Biochemist: The target is acyl carrier protein from a Mycoplasmatota species, which carries growing fatty acid chains between enzymes. Which surface does the antibody Fv cover?

Structural biologist: Mostly a helical face, plus a neighboring loop. Acidic side chains surround greasy patches there, and one arginine adds a positive spot. VH and VL both contribute. The structures and binding outcomes we discuss are all computed, not measured in any experiment.

Biochemist: Here are the sequences, with each chain numbered straight through from its first residue.
Target: MDFKQKIISKLQGLTKSSIKTTSTLKDLKIDSLTLAELVFEAEEEFEIRVEDADLVNIKTVQDIIDVFGKYISKK
Starting VH and VL: VH: EVQLVESGGGLVKPGGSLRLSCAASGFTIGVFFMSWVRQTPEKRLEWVATILGGGGDTYFPDSVQGRFTISRDNAKNSLYLQMNSLRAEDTAVYYCAREVRIGKHRGFLSWGQGTTVTVSS VL: DIVMTQTPLSLSVTPGQPASISCKSSQSLEESKPWISLNWYLQKPGQSPQLLIYLISNRFSGVPDRFSGSGSGTDFTLKISRVEAEDVGVYYCLQLSLVFFTFGGGTKVEIK

Predicted structure:
């Protein structure tokens, strides 16, 4: 399973709504703490460390994918 | 250099209110999780409040929930703690602290010098 | 909430002798998520707390190797192999989550 599918799967476990990459975390009712916890789990799985400055502007599912893609591609 | 400077402590009667300030320099306050931690006269350290970077969601322990509010002003690079309905057990030195990543985990690396709050009749 | 119980409350140590501080959590930390950490802090007289050990056993940058941390589950220990005068102060364990954290009650270390 590629990292995009793994991230969407993690998010789907946190919401009853259908997930699109354009979905906002607000619309999915995923709060900032839950997002931070997801980020830590994904960082451990993908063996990366996302800087705080890259996390503060995450608003959509696509933003999460873009941030993680940036760090995974550098490995 | 990272610096955190607390102010606004003082003597207040039970049921009163007080607002603490924390001026940050050397970093952008809105990027990080920022917390207030207090140290009681018995030297116990207690978490009081946290505000997240970015969206600014806030979290509190049950002991202060509904009485304390944490906020920040990114333009002034400052953190605030509004304390209402103060009780004698709120007497403490209040520290401002920045949570940072340390290896794979987070911890408090930067602490201010503290400001003293005394709640007494 | 997780309660951290720290013992002893105080230690009086002859210079050059070892010291050992225990921290016990009310719930196992091994089942914790990757964002959970057990840290140790030292507050020297007149100073703010400073980080010594993060994630049970990792010394923070600049911390002397006479400090070591260990433990698992509910039982954690900070050891000082040879106490020096600069080690005087109050030691705290800390269970840290992203926004939630709980300190032990503190252990005062003094030189005889």
């Amino acid at each position: 399973m590629d990292f995009k599918q793994k991230i969407i799967s993690k998010l789907q476990g946190l919401t009853k709504s259908s997930i699109k990459t354009t979905s906002t975390l607000k619309d999915l009712k995923i709060d900032s703490l839950t997002l931070a916890e997801l980020v830590f789990e994904a960082e451990e799985e993908f063996e990366i460390r996302v800087e705080d400055a890259d996390l503060v502007n995450i608003k959509t599912v696509q933003d999460i994918i873009d941030v993680f893609g940036k760090y995974i591609s550098k490995k | 250099e990272v610096q955190l400077v607390e102010s606004g402590g003082g003597l207040v009667k039970p049921g009163g209110s007080l607002r603490l300030s924390c001026a940050a320099s050397g970093f952008t306050i809105g990027v990080f999780f920022m917390s207030w931690v207090r140290q009681t006269p018995e030297k116990r350290l207690e978490w009081v409040a946290t505000i997240l970077g970015g969206g600014g969601d806030t979290y509190f322990p049950d002991s202060v929930q509904g009485r304390f509010t944490i906020s920040r002003d990114n333009a002034k690079n400052s953190l605030y703690l509004q304390m209402n309905s103060l009780r004698a057990e709120d007497t403490a030195v209040y520290y401002c602290a920045r949570e940072v990543r340390i290896g794979k985990h987070r911890g408090f690396l930067s602490w201010g010098q503290g400001t003293t709050v005394t709640v007494s009749s | 909430d997780i309660v951290m119980t720290q013992t002893p409350l105080s230690l009086s140590v002859t210079p050059g002798q070892p010291a050992s501080i225990s921290c016990k959590s009310s719930q196992s930390l091994e089942e914790s998520k990757p964002w959970i950490s057990l840290n140790w802090y030292l507050q020297k007289p007149g100073q703010s707390p400073q980080l010594l050990i993060y994630l049970i056993s990792n010394r923070f940058s600049g911390v002397p190797d006479r400090f070591s941390g260990s433990g698992s589950g509910t039982d954690f220990t900070l050891k000082i192999s040879r106490v020096e005068a600069e080690d005087v102060g109050v030691y705290y364990c800390l269970q840290l989550s992203l926004v939630f954290f709980t300190f032990g009650g503190g252990t005062k270390v003094e030189i005889k």
The first design joins VH R101K in CDR-H3 with VL W35Y in CDR-L1. How does it fare?

Structural biologist: It is strongly favored by the calculation and becomes the template. VH Arg101 pairs with target Glu43 but sits close to target Arg49, a like charge. Lys101 keeps the Glu43 salt bridge and hydrogen-bonds to the backbone of target Val50. VL Trp35 lies against target Glu37, Phe40 and Glu41; Tyr35 gives up Glu41 but gains a hydrogen bond to Glu37. Easing the charge clash may help, though the two mutations can't be separated.

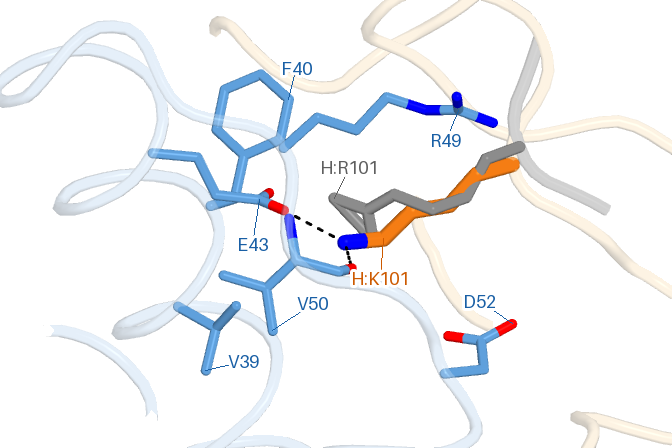
VH R101K, with the old side chain in gray, the new one in orange and target residues including Phe40, Glu43, Arg49 and Val50 in blue. Throughout, dashed lines are the polar contacts of just the one model drawn; a bond that most other predictions lack is treated as absent in the text.

Biochemist: Next, VH D57Y in CDR-H2 comes with VL P34V in CDR-L1.

Structural biologist: This pair is strongly disfavored, so the template stays. In the template, VH Asp57 hydrogen-bonds to the side chain and backbone of target Ser32, while VL Pro34 rests against target Phe40. The new design has no reliably predicted placement, so its contacts can't be read. Tyrosine lacks aspartate's charged carboxylate, which may cost the Ser32 contacts, but P34V could share the blame.

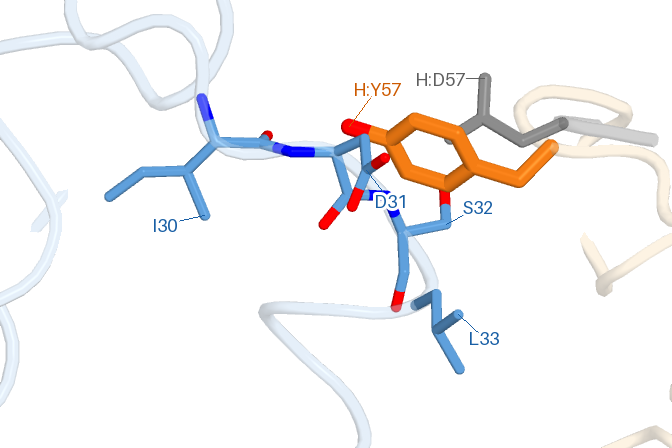
VH D57Y laid onto the template's pose, near target Asp31, Ser32 and Leu33.

Biochemist: What about VH G54P and T58S, both in CDR-H2?

Structural biologist: The calculation is neutral, and the template is kept. Gly54 only grazes target Val56, whereas Pro54 covers target Leu35 and Leu55, and its backbone hydrogen-bonds to Ser32. Residue 58 has no lasting target contact either way. VH Val31 loses its hold on Val56, which may offset part of the gain.

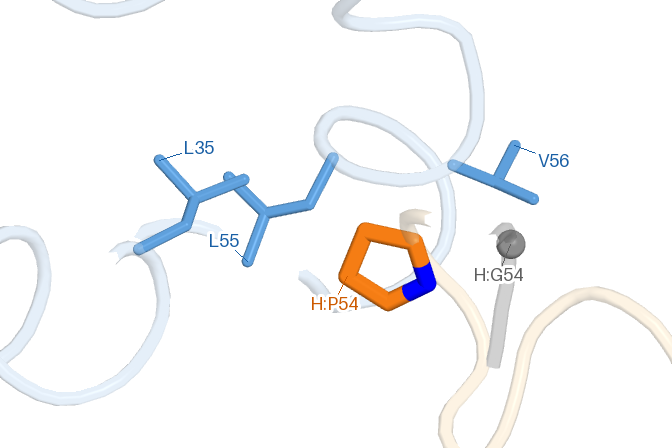
VH G54P, with target Leu35, Leu55 and Val56.

Biochemist: Then VH V31Y in CDR-H1 and VL F100L in CDR-L3.

Structural biologist: Disfavored, though not drastically; the template holds. VH Val31 touches target Asp52, Ala53 and Val56, and Tyr31 loses the Asp52 part. VL Phe100 sits against target Leu33, but Leu100 has no lasting contact. VH Lys104 picks up a salt bridge with target Glu44, which evidently doesn't compensate. The smaller, non-aromatic Leu100 may simply reach less of Leu33.

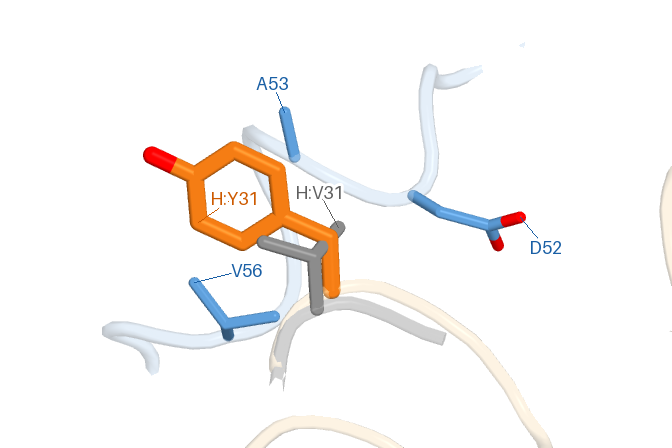
VH V31Y, with target Asp52, Ala53 and Val56.

Biochemist: Now VH K101H is combined with VL L98Y in CDR-L3.

Structural biologist: That is strongly disfavored, and the template is unchanged. Lys101 has its salt bridge to Glu43 and its bond to the Val50 backbone; VL Leu98 nestles against target Leu33, Ala36 and Glu37. No dependable pose shows what replaces them. Histidine is less reliably charged than lysine, and tyrosine is bulkier and more polar than leucine, so either mutation could contribute.

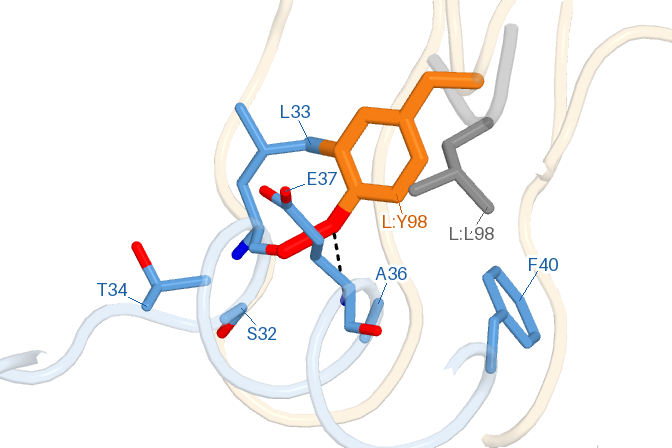
VL L98Y, with target residues including Leu33, Ala36, Glu37 and Phe40.

Biochemist: Suppose VH residue 101 goes back to arginine, K101R, alongside VL P34R.

Structural biologist: The calculation strongly disfavors it, leaving the template in place. Arg101 could still offer Glu43 a positive charge, but it would also bring back the like charge near Arg49. At VL 34, a charged residue replaces the greasy proline that contacts Phe40. Either change may hurt, and the predicted placement is too uncertain to say which.

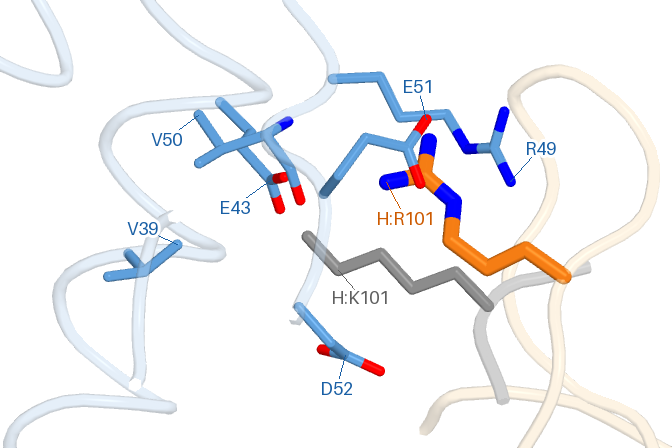
VH K101R laid onto the template's pose, near target residues including Glu43, Arg49, Val50 and Asp52.

Biochemist: How do VH G54I and G103W do, one in CDR-H2 and the other in CDR-H3?

Structural biologist: Together they are strongly disfavored; the template remains. Gly54 merely grazes Val56, while the backbone of Gly103 hydrogen-bonds to target Arg49. The new interface isn't predicted with confidence. Both mutations replace glycine with something much larger, so crowding is a plausible cause, but the design doesn't say at which position.

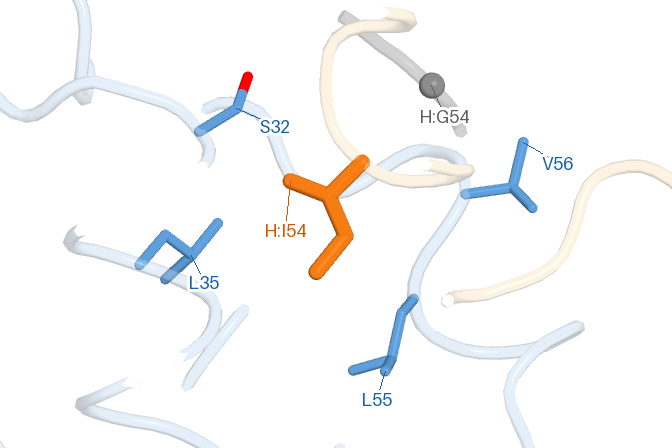
VH G54I, with target Ser32, Leu35, Leu55 and Val56.

Biochemist: VL L98Y returns, this time with VH V100I in CDR-H3.

Structural biologist: Again it is strongly disfavored, and the template carries on. VH Val100 has only slight contact with target Asp52, so V100I alters a minor contributor, whereas Leu98 meets Leu33, Ala36 and Glu37. The modelled pose is unreliable. L98Y is now disfavored with two different partners, which makes it the likelier problem, though not a proven one.

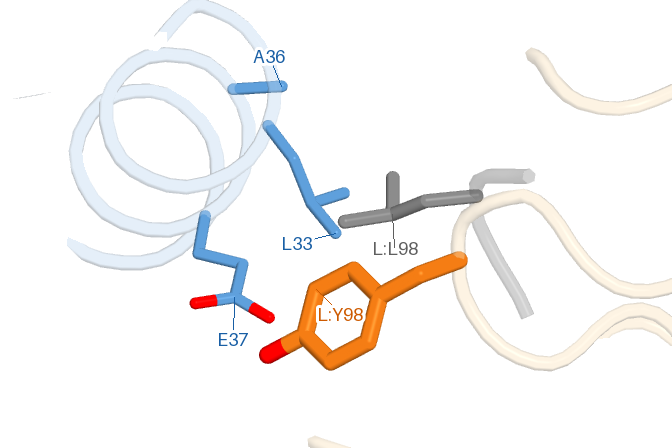
VL L98Y laid onto the template's pose, near target Leu33, Ala36 and Glu37.

Biochemist: Two conservative changes follow: VH F32Y in CDR-H1 and L52I in CDR-H2.

Structural biologist: They are favored by the calculation, and the pair enters the template. The contacts barely explain it. Residue 32 lies against Asp52 before and after, and residue 52 covers Ser32 and Leu33 as either leucine or isoleucine. Tyrosine's added hydroxyl may suit a polar, acidic neighborhood, but no new hydrogen bond appears.

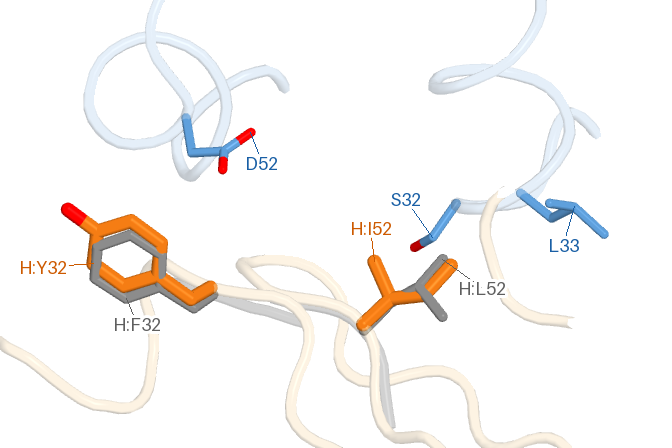
VH F32Y and L52I, with target Ser32, Leu33 and Asp52.

Biochemist: In CDR-L1, VL E31D is paired with P34A.

Structural biologist: The result is strongly disfavored, so the template stands. Residue 31 has no lasting target contact as glutamate or aspartate. Pro34 leans on Phe40, while the smaller Ala34 only brushes it, and VL Phe100 loses its contact with Leu33. The reduced greasy surface at 34 is the likelier reason, although E31D can't be excluded.

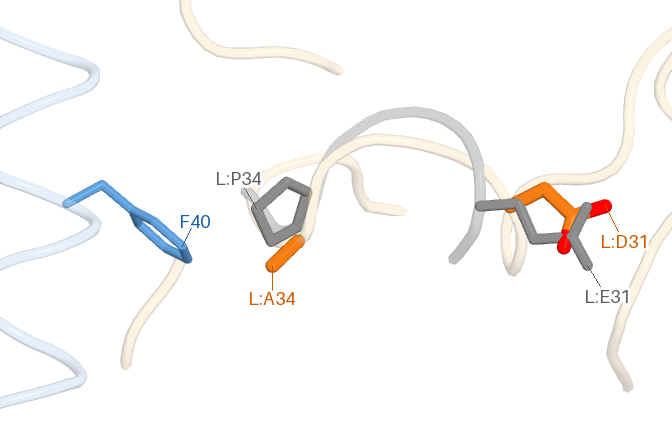
VL E31D and P34A, with target Phe40.

Biochemist: And VH G103E together with VL Y35H?

Structural biologist: Strongly disfavored; no change to the template. VH residue 103 just grazes Arg49, as glycine or as glutamate, so the added negative charge wins no salt bridge. VL Tyr35 hydrogen-bonds to Glu37 and lies against both Glu37 and Phe40; His35 keeps only Phe40. VH Tyr32 and His105 also lose their contacts with Asp52 and Phe40, respectively. Losing the Glu37 contacts probably hurts.

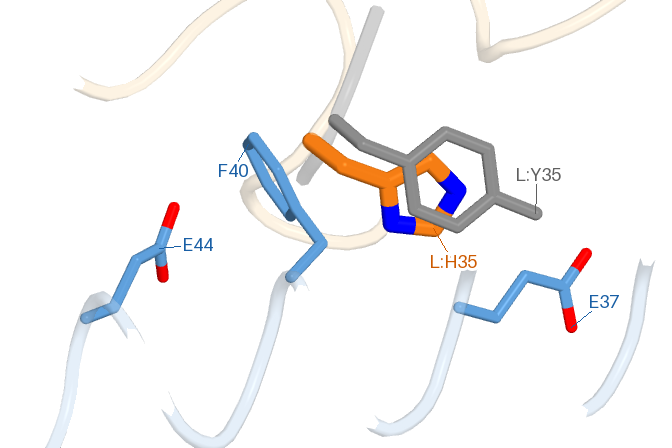
VL Y35H, with target Glu37, Phe40 and Glu44.

Biochemist: Consider VL Y35F, which removes just the hydroxyl, alongside VH R106T in CDR-H3.

Structural biologist: It is strongly disfavored, and the template persists. Phe35 can't make a side-chain hydrogen bond to Glu37, and Thr106 has no charge to keep Arg106's salt bridge with Asp52. Either loss could weaken the predicted binding. Without a trustworthy pose, their shares can't be divided.

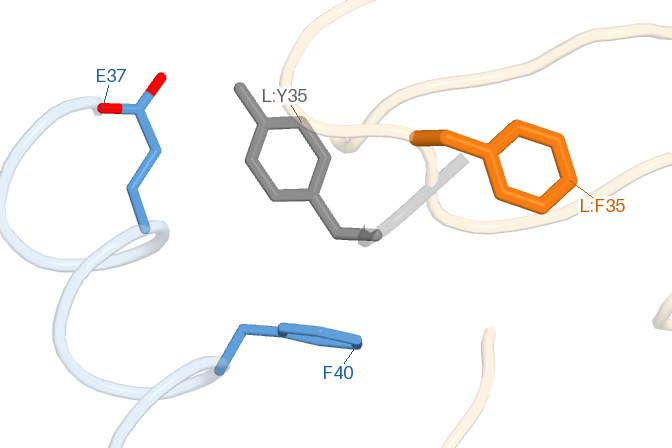
VL Y35F laid onto the template's pose, near target Glu37 and Phe40.

Biochemist: What if VH takes D57W and K101E at once?

Structural biologist: The calculation strongly disfavors this design, and the template is retained. Asp57 holds Ser32 despite sitting near target Asp31, a like charge; tryptophan has no carboxylate to do the same. Lys101 pairs with Glu43, and glutamate there would bring negative toward negative. That charge reversal is a likely contributor, but the pose can't be trusted for detail.

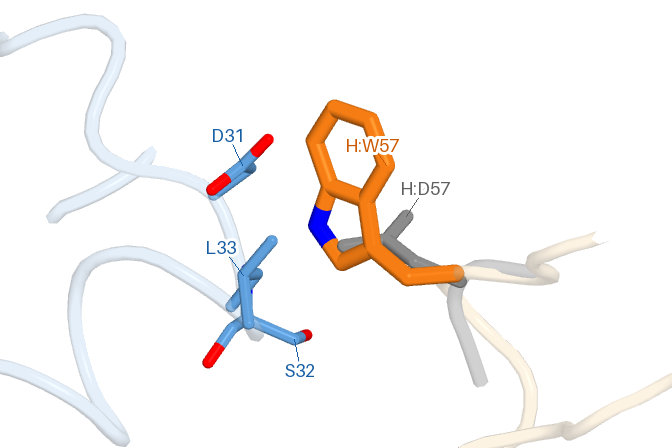
VH D57W laid onto the template's pose, near target Asp31, Ser32 and Leu33.

Biochemist: VH Y32P and V100Y come next, in CDR-H1 and CDR-H3.

Structural biologist: Strongly disfavored as a pair, so the template is as before. Tyr32 rests on Asp52, and Val100 lightly touches the same residue. Proline removes the aromatic ring at 32, while tyrosine adds bulk at 100. Either could disturb this area, and no confident placement tells them apart.

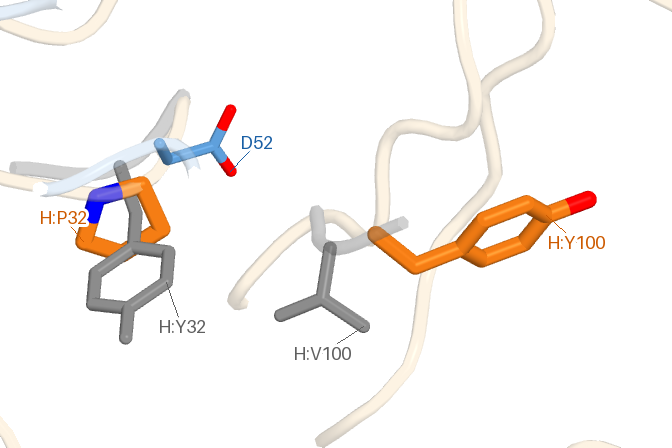
VH Y32P and V100Y laid onto the template's pose, near target Asp52.

Biochemist: Now VH K104L in CDR-H3, with VL F101A in CDR-L3.

Structural biologist: This one is favored by the calculation, and both mutations join the template. Lys104 lightly touches Phe40 and Glu44, whereas Leu104 makes fuller contact with Phe40, Glu43, Glu44 and Arg49. VL residue 101 has no lasting target contact before or after. VH Tyr59 also gains a hydrogen bond to the Leu33 backbone, and Lys101 now reaches Asp52. Leucine's greasy side chain probably suits Phe40, though F101A may have an indirect effect.

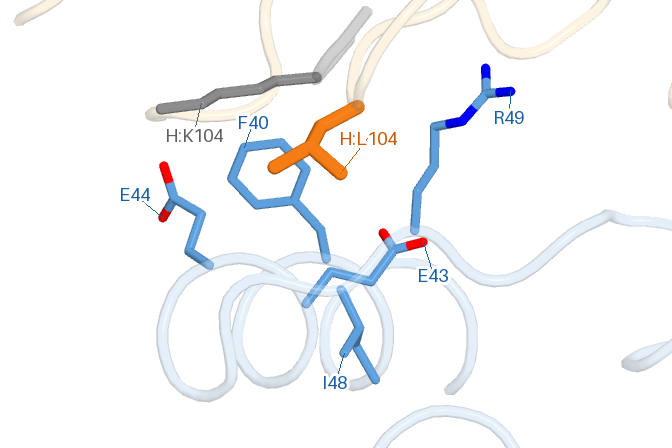
VH K104L, with target residues including Phe40, Glu43, Glu44 and Arg49.

Biochemist: How about VH R106K with VL Y35R?

Structural biologist: It is strongly disfavored, and the template does not move. Lys106 keeps the positive charge but has no lasting contact, so the Asp52 salt bridge goes. Arg35 gains a salt bridge with Glu44 and still touches Phe40, yet loses Glu37. Tyr59's bond to Leu33 and VL Phe100's contact there vanish too. One new salt bridge apparently can't repay those losses.

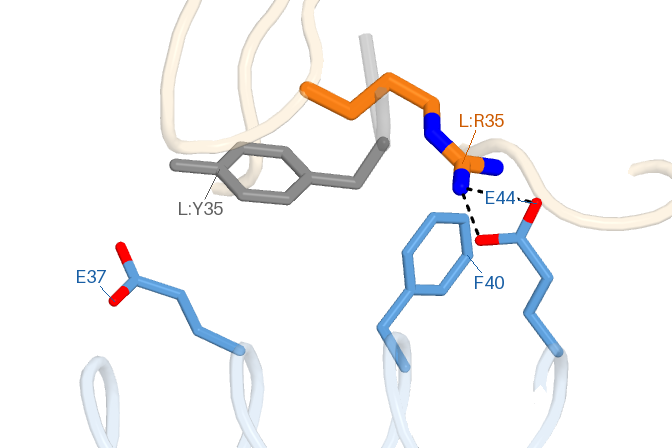
VL Y35R, with target Glu37, Phe40 and Glu44.

Biochemist: Which design is best overall, then?

Structural biologist: The template carrying VH F32Y, L52I, R101K and K104L with VL W35Y and F101A. It is strongly favored over the starting design by the calculation, with a confidently predicted interface.
Best VH and VL: VH: EVQLVESGGGLVKPGGSLRLSCAASGFTIGVYFMSWVRQTPEKRLEWVATIIGGGGDTYFPDSVQGRFTISRDNAKNSLYLQMNSLRAEDTAVYYCAREVKIGLHRGFLSWGQGTTVTVSS VL: DIVMTQTPLSLSVTPGQPASISCKSSQSLEESKPYISLNWYLQKPGQSPQLLIYLISNRFSGVPDRFSGSGSGTDFTLKISRVEAEDVGVYYCLQLSLVFATFGGGTKVEIK

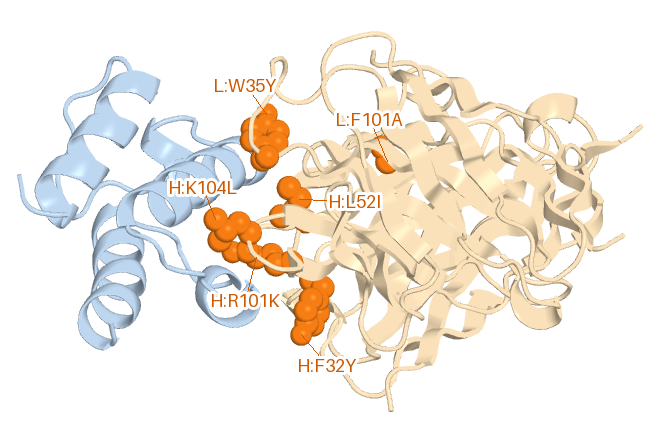
The whole complex, with the target in pale blue, the binder in pale orange and the side chains that differ from the start as orange spheres.

Biochemist: So what does this target want from a binder?

Structural biologist: The predictions favor greasy contacts framed by well-placed charges. Around target Leu33 and Phe40, they favor leucine at VL 98, proline at VL 34 and leucine at VH 104. Tyrosine at VL 35 suits Glu37 and Phe40 by combining a ring with a hydrogen bond; phenylalanine, histidine and arginine there all appear in disfavored designs.

Biochemist: And the charged positions?

Structural biologist: Lysine at VH 101 serves Glu43, arginine at VH 106 serves Asp52, and aspartate at VH 57 holds Ser32. The predictions lean against negative charge at 101, large aromatics at 57, and tryptophan or glutamate at VH 103. Valine at VH 31 and 100 looks safer than tyrosine. Since every design changes two positions, these remain leanings rather than isolated effects.